Q: The target is 2,4-dihydroxyhept-2-ene-1,7-dioic acid aldolase from Alphaproteobacteria, possibly just one domain of it: MMLTAHVPTAQGSRYLQQLCKHWGHKFETECDAEKGVIAFPMGPIRLAAGADGLTVTIEPNEDADAERFKQVVAEHLDRFAFREAPLRFDWG

The starting design is a 71-residue minibinder: SSLFEIIRFFEEFKEVMRELRKKLSDKEYNKAWLEILNRYIRERGLSEEEMDLFEKLIEEFLYELLEEEFQ

How does it sit?

A: All structures and binding outcomes here are computer predictions, not measurements. The binder lays its second and third helices against two target helices and adjoining loops. Binder L34, L37, I41, M51, F54 and I58 gather around target F82, while Y29 and W33 pack against target R79. The third helix continues past target Q18, H22, H25 and K26.

Q: The first variant makes D52->E and E55->D in the binder. D52 has no steady contact; E55 forms salt bridges with target R14 and R83 and rests on F82. What happens?

A: The pair is predicted to be helpful and becomes the incumbent, the best design so far. D55 keeps both bridges but leaves target F82, and E52 makes no steady contact. A shorter acid evidently still reaches the arginines, though the contacts don't explain the gain.

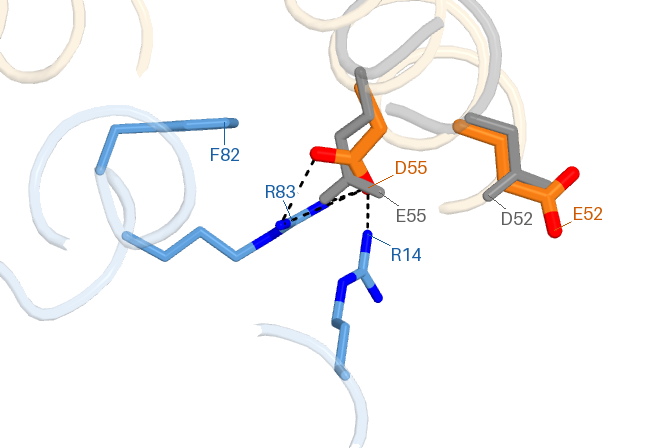
E55->D and D52->E with target R14, F82 and R83; in close-ups, old side chains are gray, new ones orange and target residues blue. Here and below, any dashes link polar atoms that lie close in one sampled model; some don't hold up in repeat predictions, and the text doesn't count them.

Q: What about L62->F, where leucine packs against target R79 and F80?

A: It is predicted to be harmful, so leucine stays. The ring keeps those partners and adds target H22 and H76, but may be too bulky to sit comfortably.

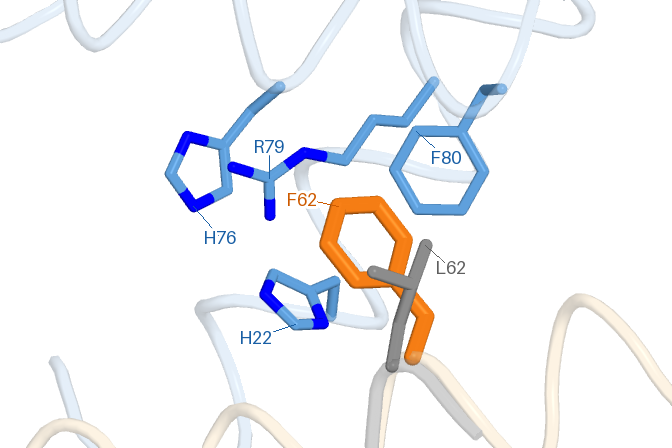
L62->F with target H22, H76, R79 and F80.

Q: And N30->T with M51->I? N30 touches target E75 and hydrogen-bonds to R79; M51 lies against target F82 and R83.

A: The prediction is harmless, with no real gain, and the incumbent stands. Threonine preserves asparagine's contacts, while I51 loses target F82 and binder D55 loses its bridge to target R83.

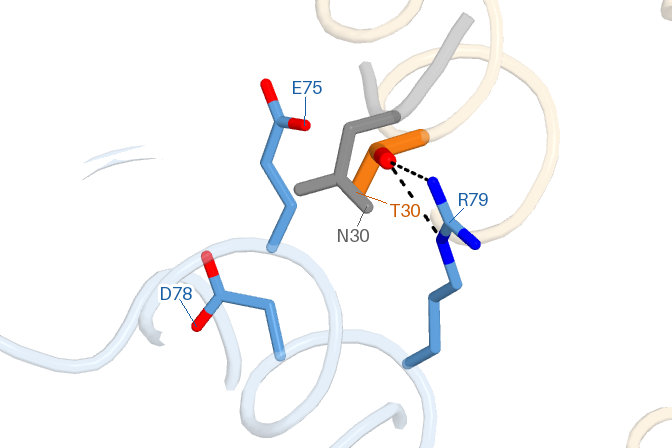
N30->T with target E75, D78 and R79.

Q: Suppose N30->T comes with Y29->F, whose tyrosine leans on target R79?

A: This combination is predicted to be helpful, and both carry forward. Both positions keep their partners; binder K27 gains a backbone hydrogen bond to target E75, and binder E59 now touches target F80. Dropping the hydroxyl may let the ring settle better, but Y29->F is not tested alone.

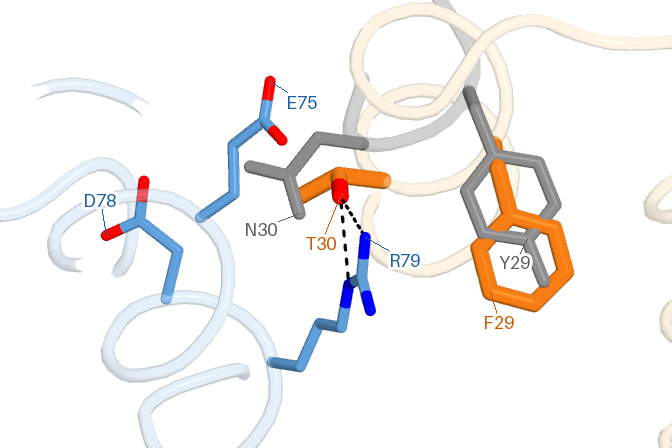
N30->T and Y29->F with target E75, D78 and R79.

Q: What of K27->R and F29->A, at that backbone bond to target E75 and the ring on target R79?

A: They are predicted to be very harmful and are dropped. No reliable pose emerges, so contacts cannot be read. Losing the ring is a plausible cause, though arginine may contribute.

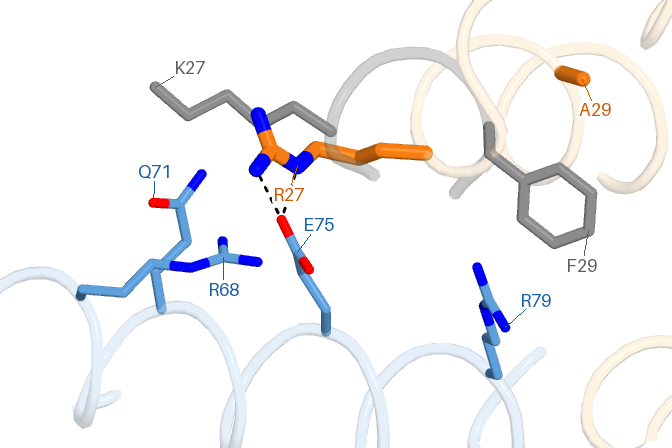
K27->R and F29->A with target R68, Q71, E75 and R79.

Q: How about K27->Y with F70->E? K27 bonds to target E75, and F70 rests on target K26.

A: Predicted to be harmless, they leave the incumbent in place. Y27 only grazes target E75, E70 still lies against target K26, and binder E67 loses its bridge to that lysine. These edge positions seem tolerant.

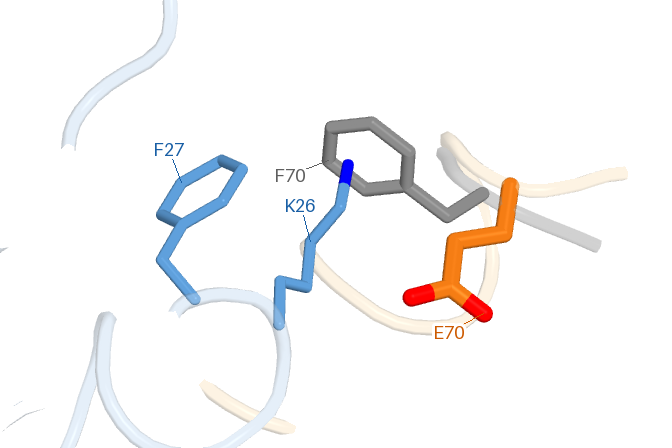
F70->E with target K26 and F27.

Q: Now L37->P and L62->I, where the leucines touch target F82, and target R79 and F80, respectively?

A: A very harmful effect is predicted, and neither is kept. Both retain their partners, with I62 adding target H22, but hydrogen bonds to target E75 and Q18 disappear. Proline probably distorts the second helix, and isoleucine may add to the cost.

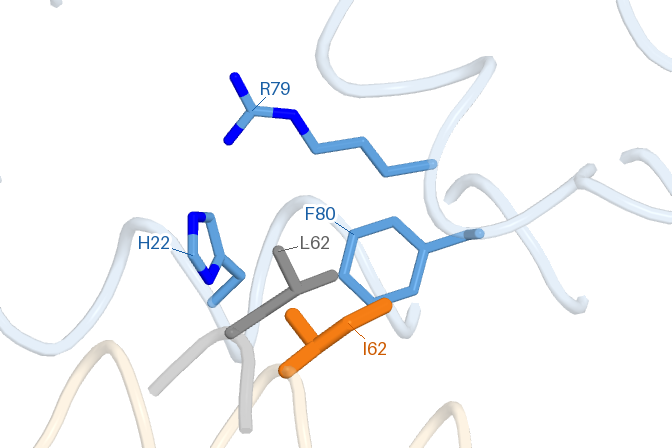
L62->I with target H22, R79 and F80.

Q: What follows from F54->R and E59->M? F54 packs against target F82; E59 hydrogen-bonds to target Q18 and touches F80.

A: The variant is predicted to be very harmful and is discarded. R54 leaves target F82 and lies near the likewise positive target R83. M59 touches target Q18, F80 and F82 without the hydrogen bond. Charge repulsion and lost polar bonding could both matter.

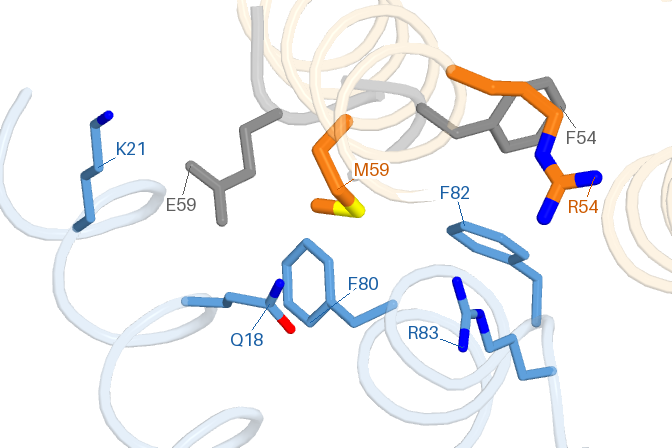
E59->M and F54->R with target Q18, K21, F80, F82 and R83.

Q: And E59->D with F70->L, changing the residues against target Q18 and F80, and against target K26?

A: These are set aside, predicted to be very harmful. D59 still bonds to target Q18 but loses F80, and L70 stays on target K26. Shorter reach may matter, though such small contact changes hardly explain so large a drop.

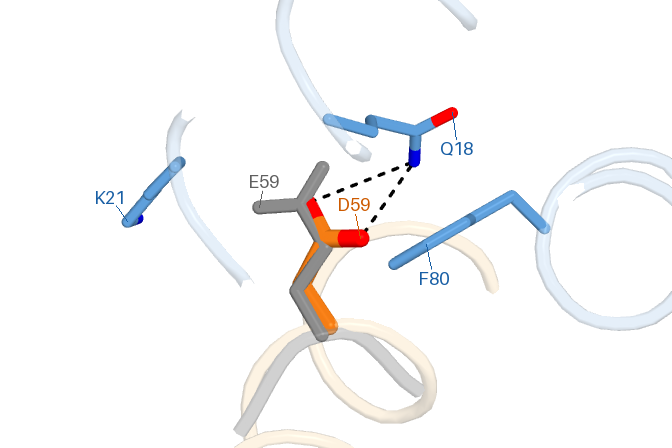
E59->D with target Q18, K21 and F80.

Q: L66 packs against target H22 and K26, and E67 bridges to that lysine. What do L66->I and E67->F do?

A: The predicted result is very harmful, so the incumbent holds. I66 adds target W23, F67 trades the bridge for target H25, and binder E59 loses target Q18 and F80. Since the bridge vanished harmlessly earlier, a shifted third helix seems the likelier cause.

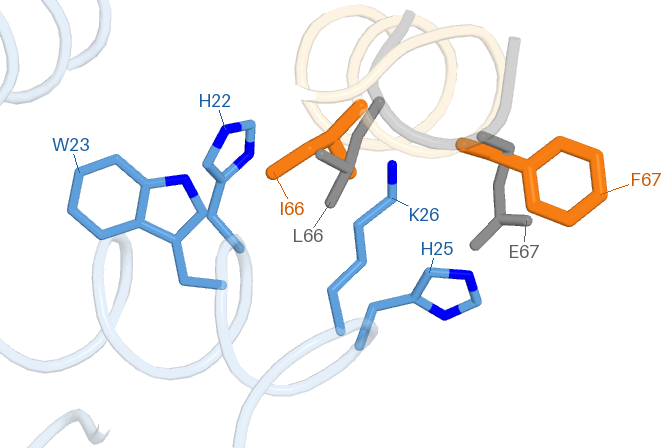
L66->I and E67->F with target H22, W23, H25 and K26.

Q: What about L62->I, on target R79 and F80, with Y63->L, on target H25?

A: Together they are predicted to be harmful and are not retained. Both keep their partners, but other binder residues lose contacts with target H22, F80 and F82. Isoleucine's branching near the backbone may disturb neighboring packing.

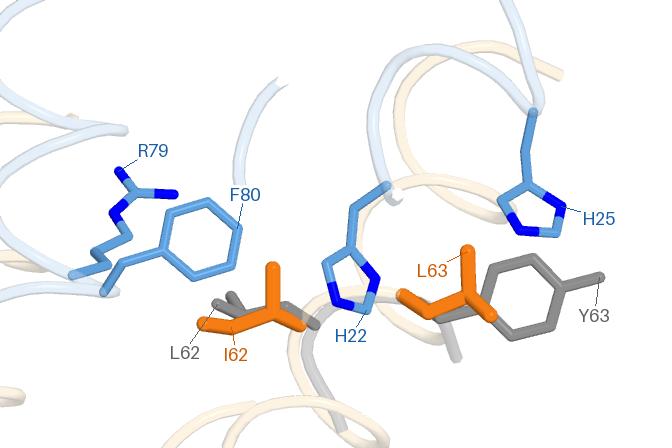
L62->I and Y63->L with target H22, H25, R79 and F80.

Q: And L37->M, beside target F82, with E59->D, beside target Q18 and F80?

A: Harmful is the prediction, and the incumbent remains. M37 keeps target F82, while D59 only brushes target Q18, K21 and F80. Aspartate may be too short here, although it is never tested alone.

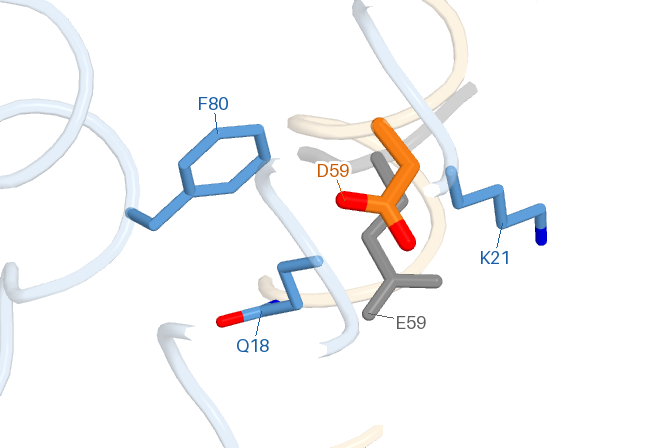
E59->D with target Q18, K21 and F80.

Q: D26 sits near the similarly charged target E75, and L34 touches target D78, F82 and A85. How do D26->Q and L34->R fare?

A: They are predicted to be harmless but bring no advance, so neither stays. Q26 hydrogen-bonds to target R79, while R34 loses target D78. Relieved repulsion may be offset by poorer packing.

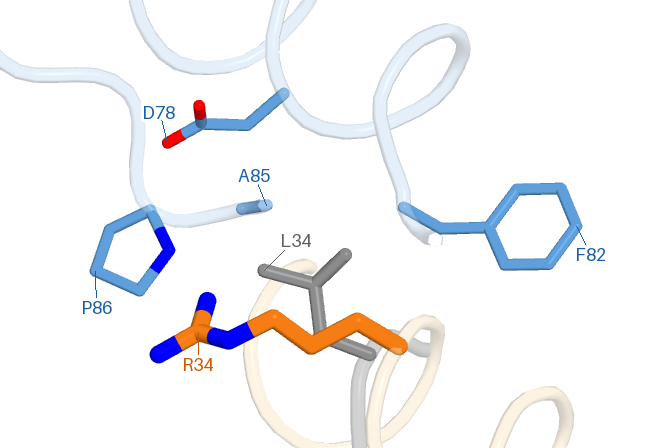
L34->R with target D78, F82, A85 and P86.

Q: What if D26->S, near target E75, accompanies Y63->K, on target H25?

A: That is predicted to be helpful, giving a new incumbent. S26 hydrogen-bonds to target R68 and E75, and K63 stays on target H25, though binder E67 loses its bridge. Turning repulsion into a hydrogen bond is a likely benefit, but lysine's share is unknown.

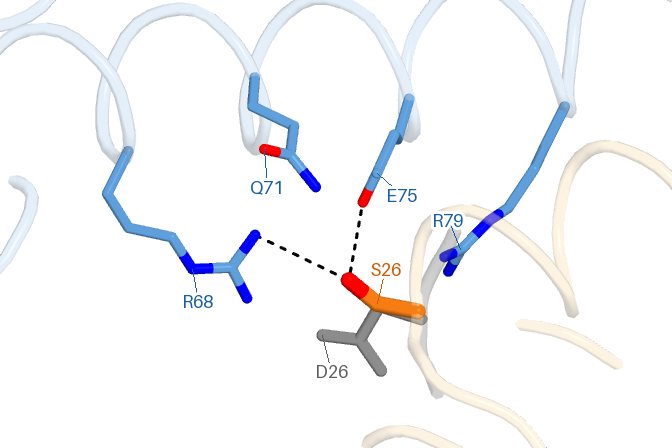
D26->S with target R68, Q71, E75 and R79.

Q: And N38->Q, where asparagine hydrogen-bonds to the backbone of target F82?

A: This single substitution is predicted to be helpful and joins the incumbent. Glutamine bonds to the backbone of both target F82 and A85, its extra methylene apparently reaching further along the loop.

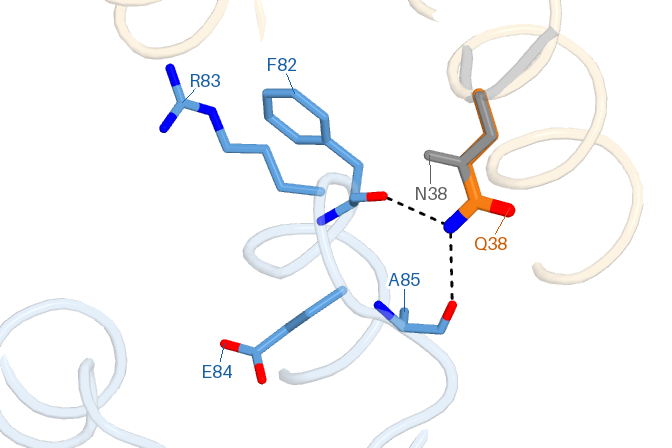
N38->Q with target F82, R83, E84 and A85.

Q: How about M51->L, against target F82 and R83?

A: It is predicted to be harmless, and methionine stays. Leucine keeps only target R83, as isoleucine did, suggesting that this position's contact with target F82 is dispensable.

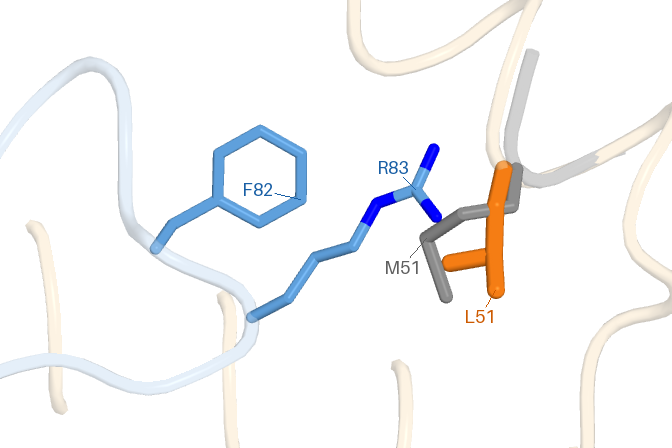
M51->L with target F82 and R83.

Q: What of A32->V, with no steady contact, plus L62->F, on target R79 and F80?

A: The pair is predicted to be harmful and is dropped. V32 makes no steady contact either. F62 again adds target H22 and H76, while binder E59 loses target F80, consistent with crowding.

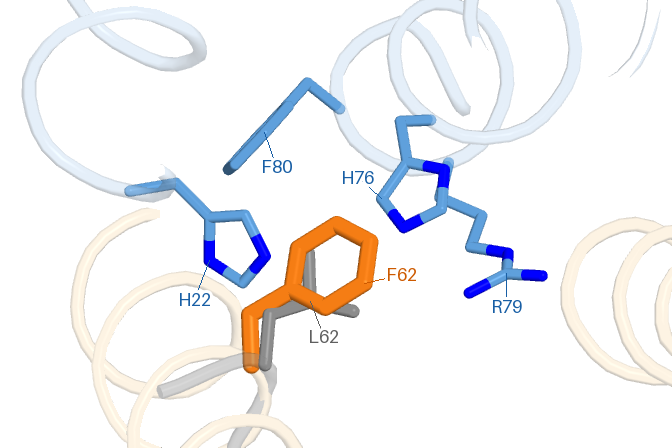
L62->F with target H22, H76, R79 and F80.

Q: W33 packs against target R79 and hydrogen-bonds to its backbone. What does W33->Q do?

A: Tryptophan stays, since the change is predicted to be harmful. Glutamine keeps both kinds of contact, so the loss probably reflects the broad ring, which covers arginine better than a slim amide.

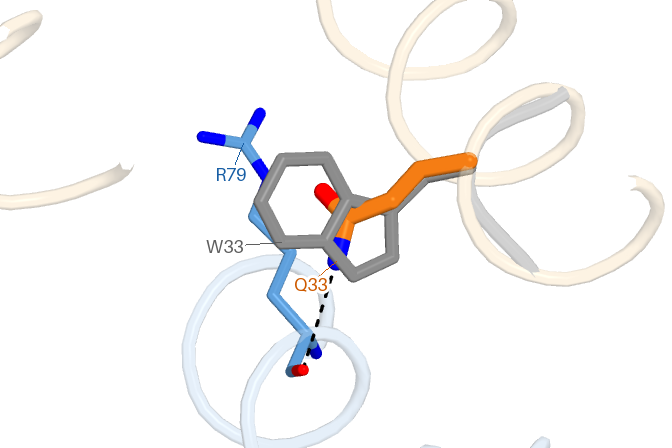
W33->Q with target R79.

Q: And F29->A with L66->F? F29 lies on target R79, and L66 on target H22, W23 and K26.

A: They are predicted to be very harmful, and neither is kept. A29 loses steady contact, while F66 abandons its partners for target R79, indicating a different pose. Both variants with A29 fare badly, implicating the lost ring without isolating it.

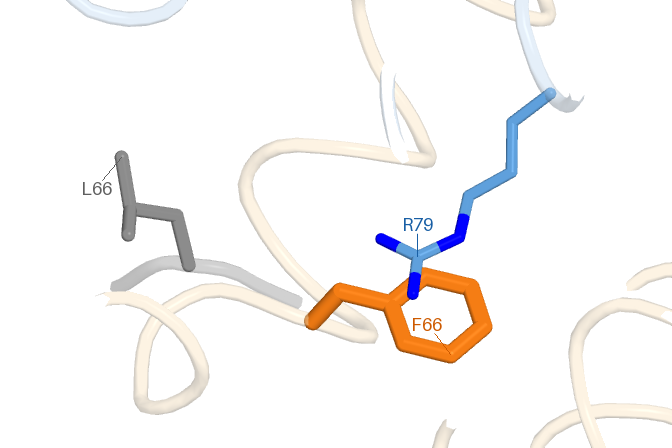
L66->F with target R79, the old binder laid onto the new pose.

Q: Which design is best overall?

A: The incumbent carrying D26->S, Y29->F, N30->T, N38->Q, D52->E, E55->D and Y63->K. It is predicted to bind far better than the start, with a confidently modelled interface: SSLFEIIRFFEEFKEVMRELRKKLSSKEFTKAWLEILQRYIRERGLSEEEMELFDKLIEEFLKELLEEEFQ

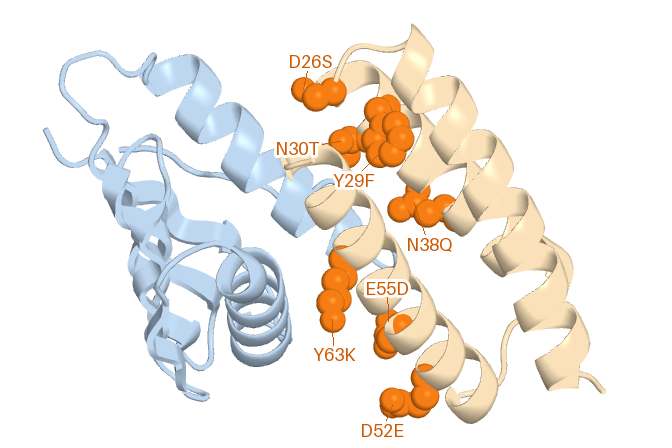
The final complex, target pale blue and binder pale orange, with side chains that differ from the start as orange spheres.

Q: What does this target want from a binder?

A: The predictions favor a hydrophobic cradle for target F82, built from binder L34, L37, I41, F54 and I58, and aromatic rings at binder 29 and 33 against target R79. They favor leucine at binder 62 against target F80, and at 66 against target H22, W23 and K26.

Around that core, they favor polar groups of suitable reach: binder Q38 for the target's loop backbone, S26 and T30 near target E75, D55 for target R14, and E59 for target Q18 and K21. Binder 51 tolerates other aliphatic side chains.

They disfavor extra bulk at binder 62 and losing the ring at 33. On evidence from paired substitutions, they also discourage alanine at 29, proline within the second helix, isoleucine at 62 or 66, positive charge at 54, and aspartate or methionine at 59.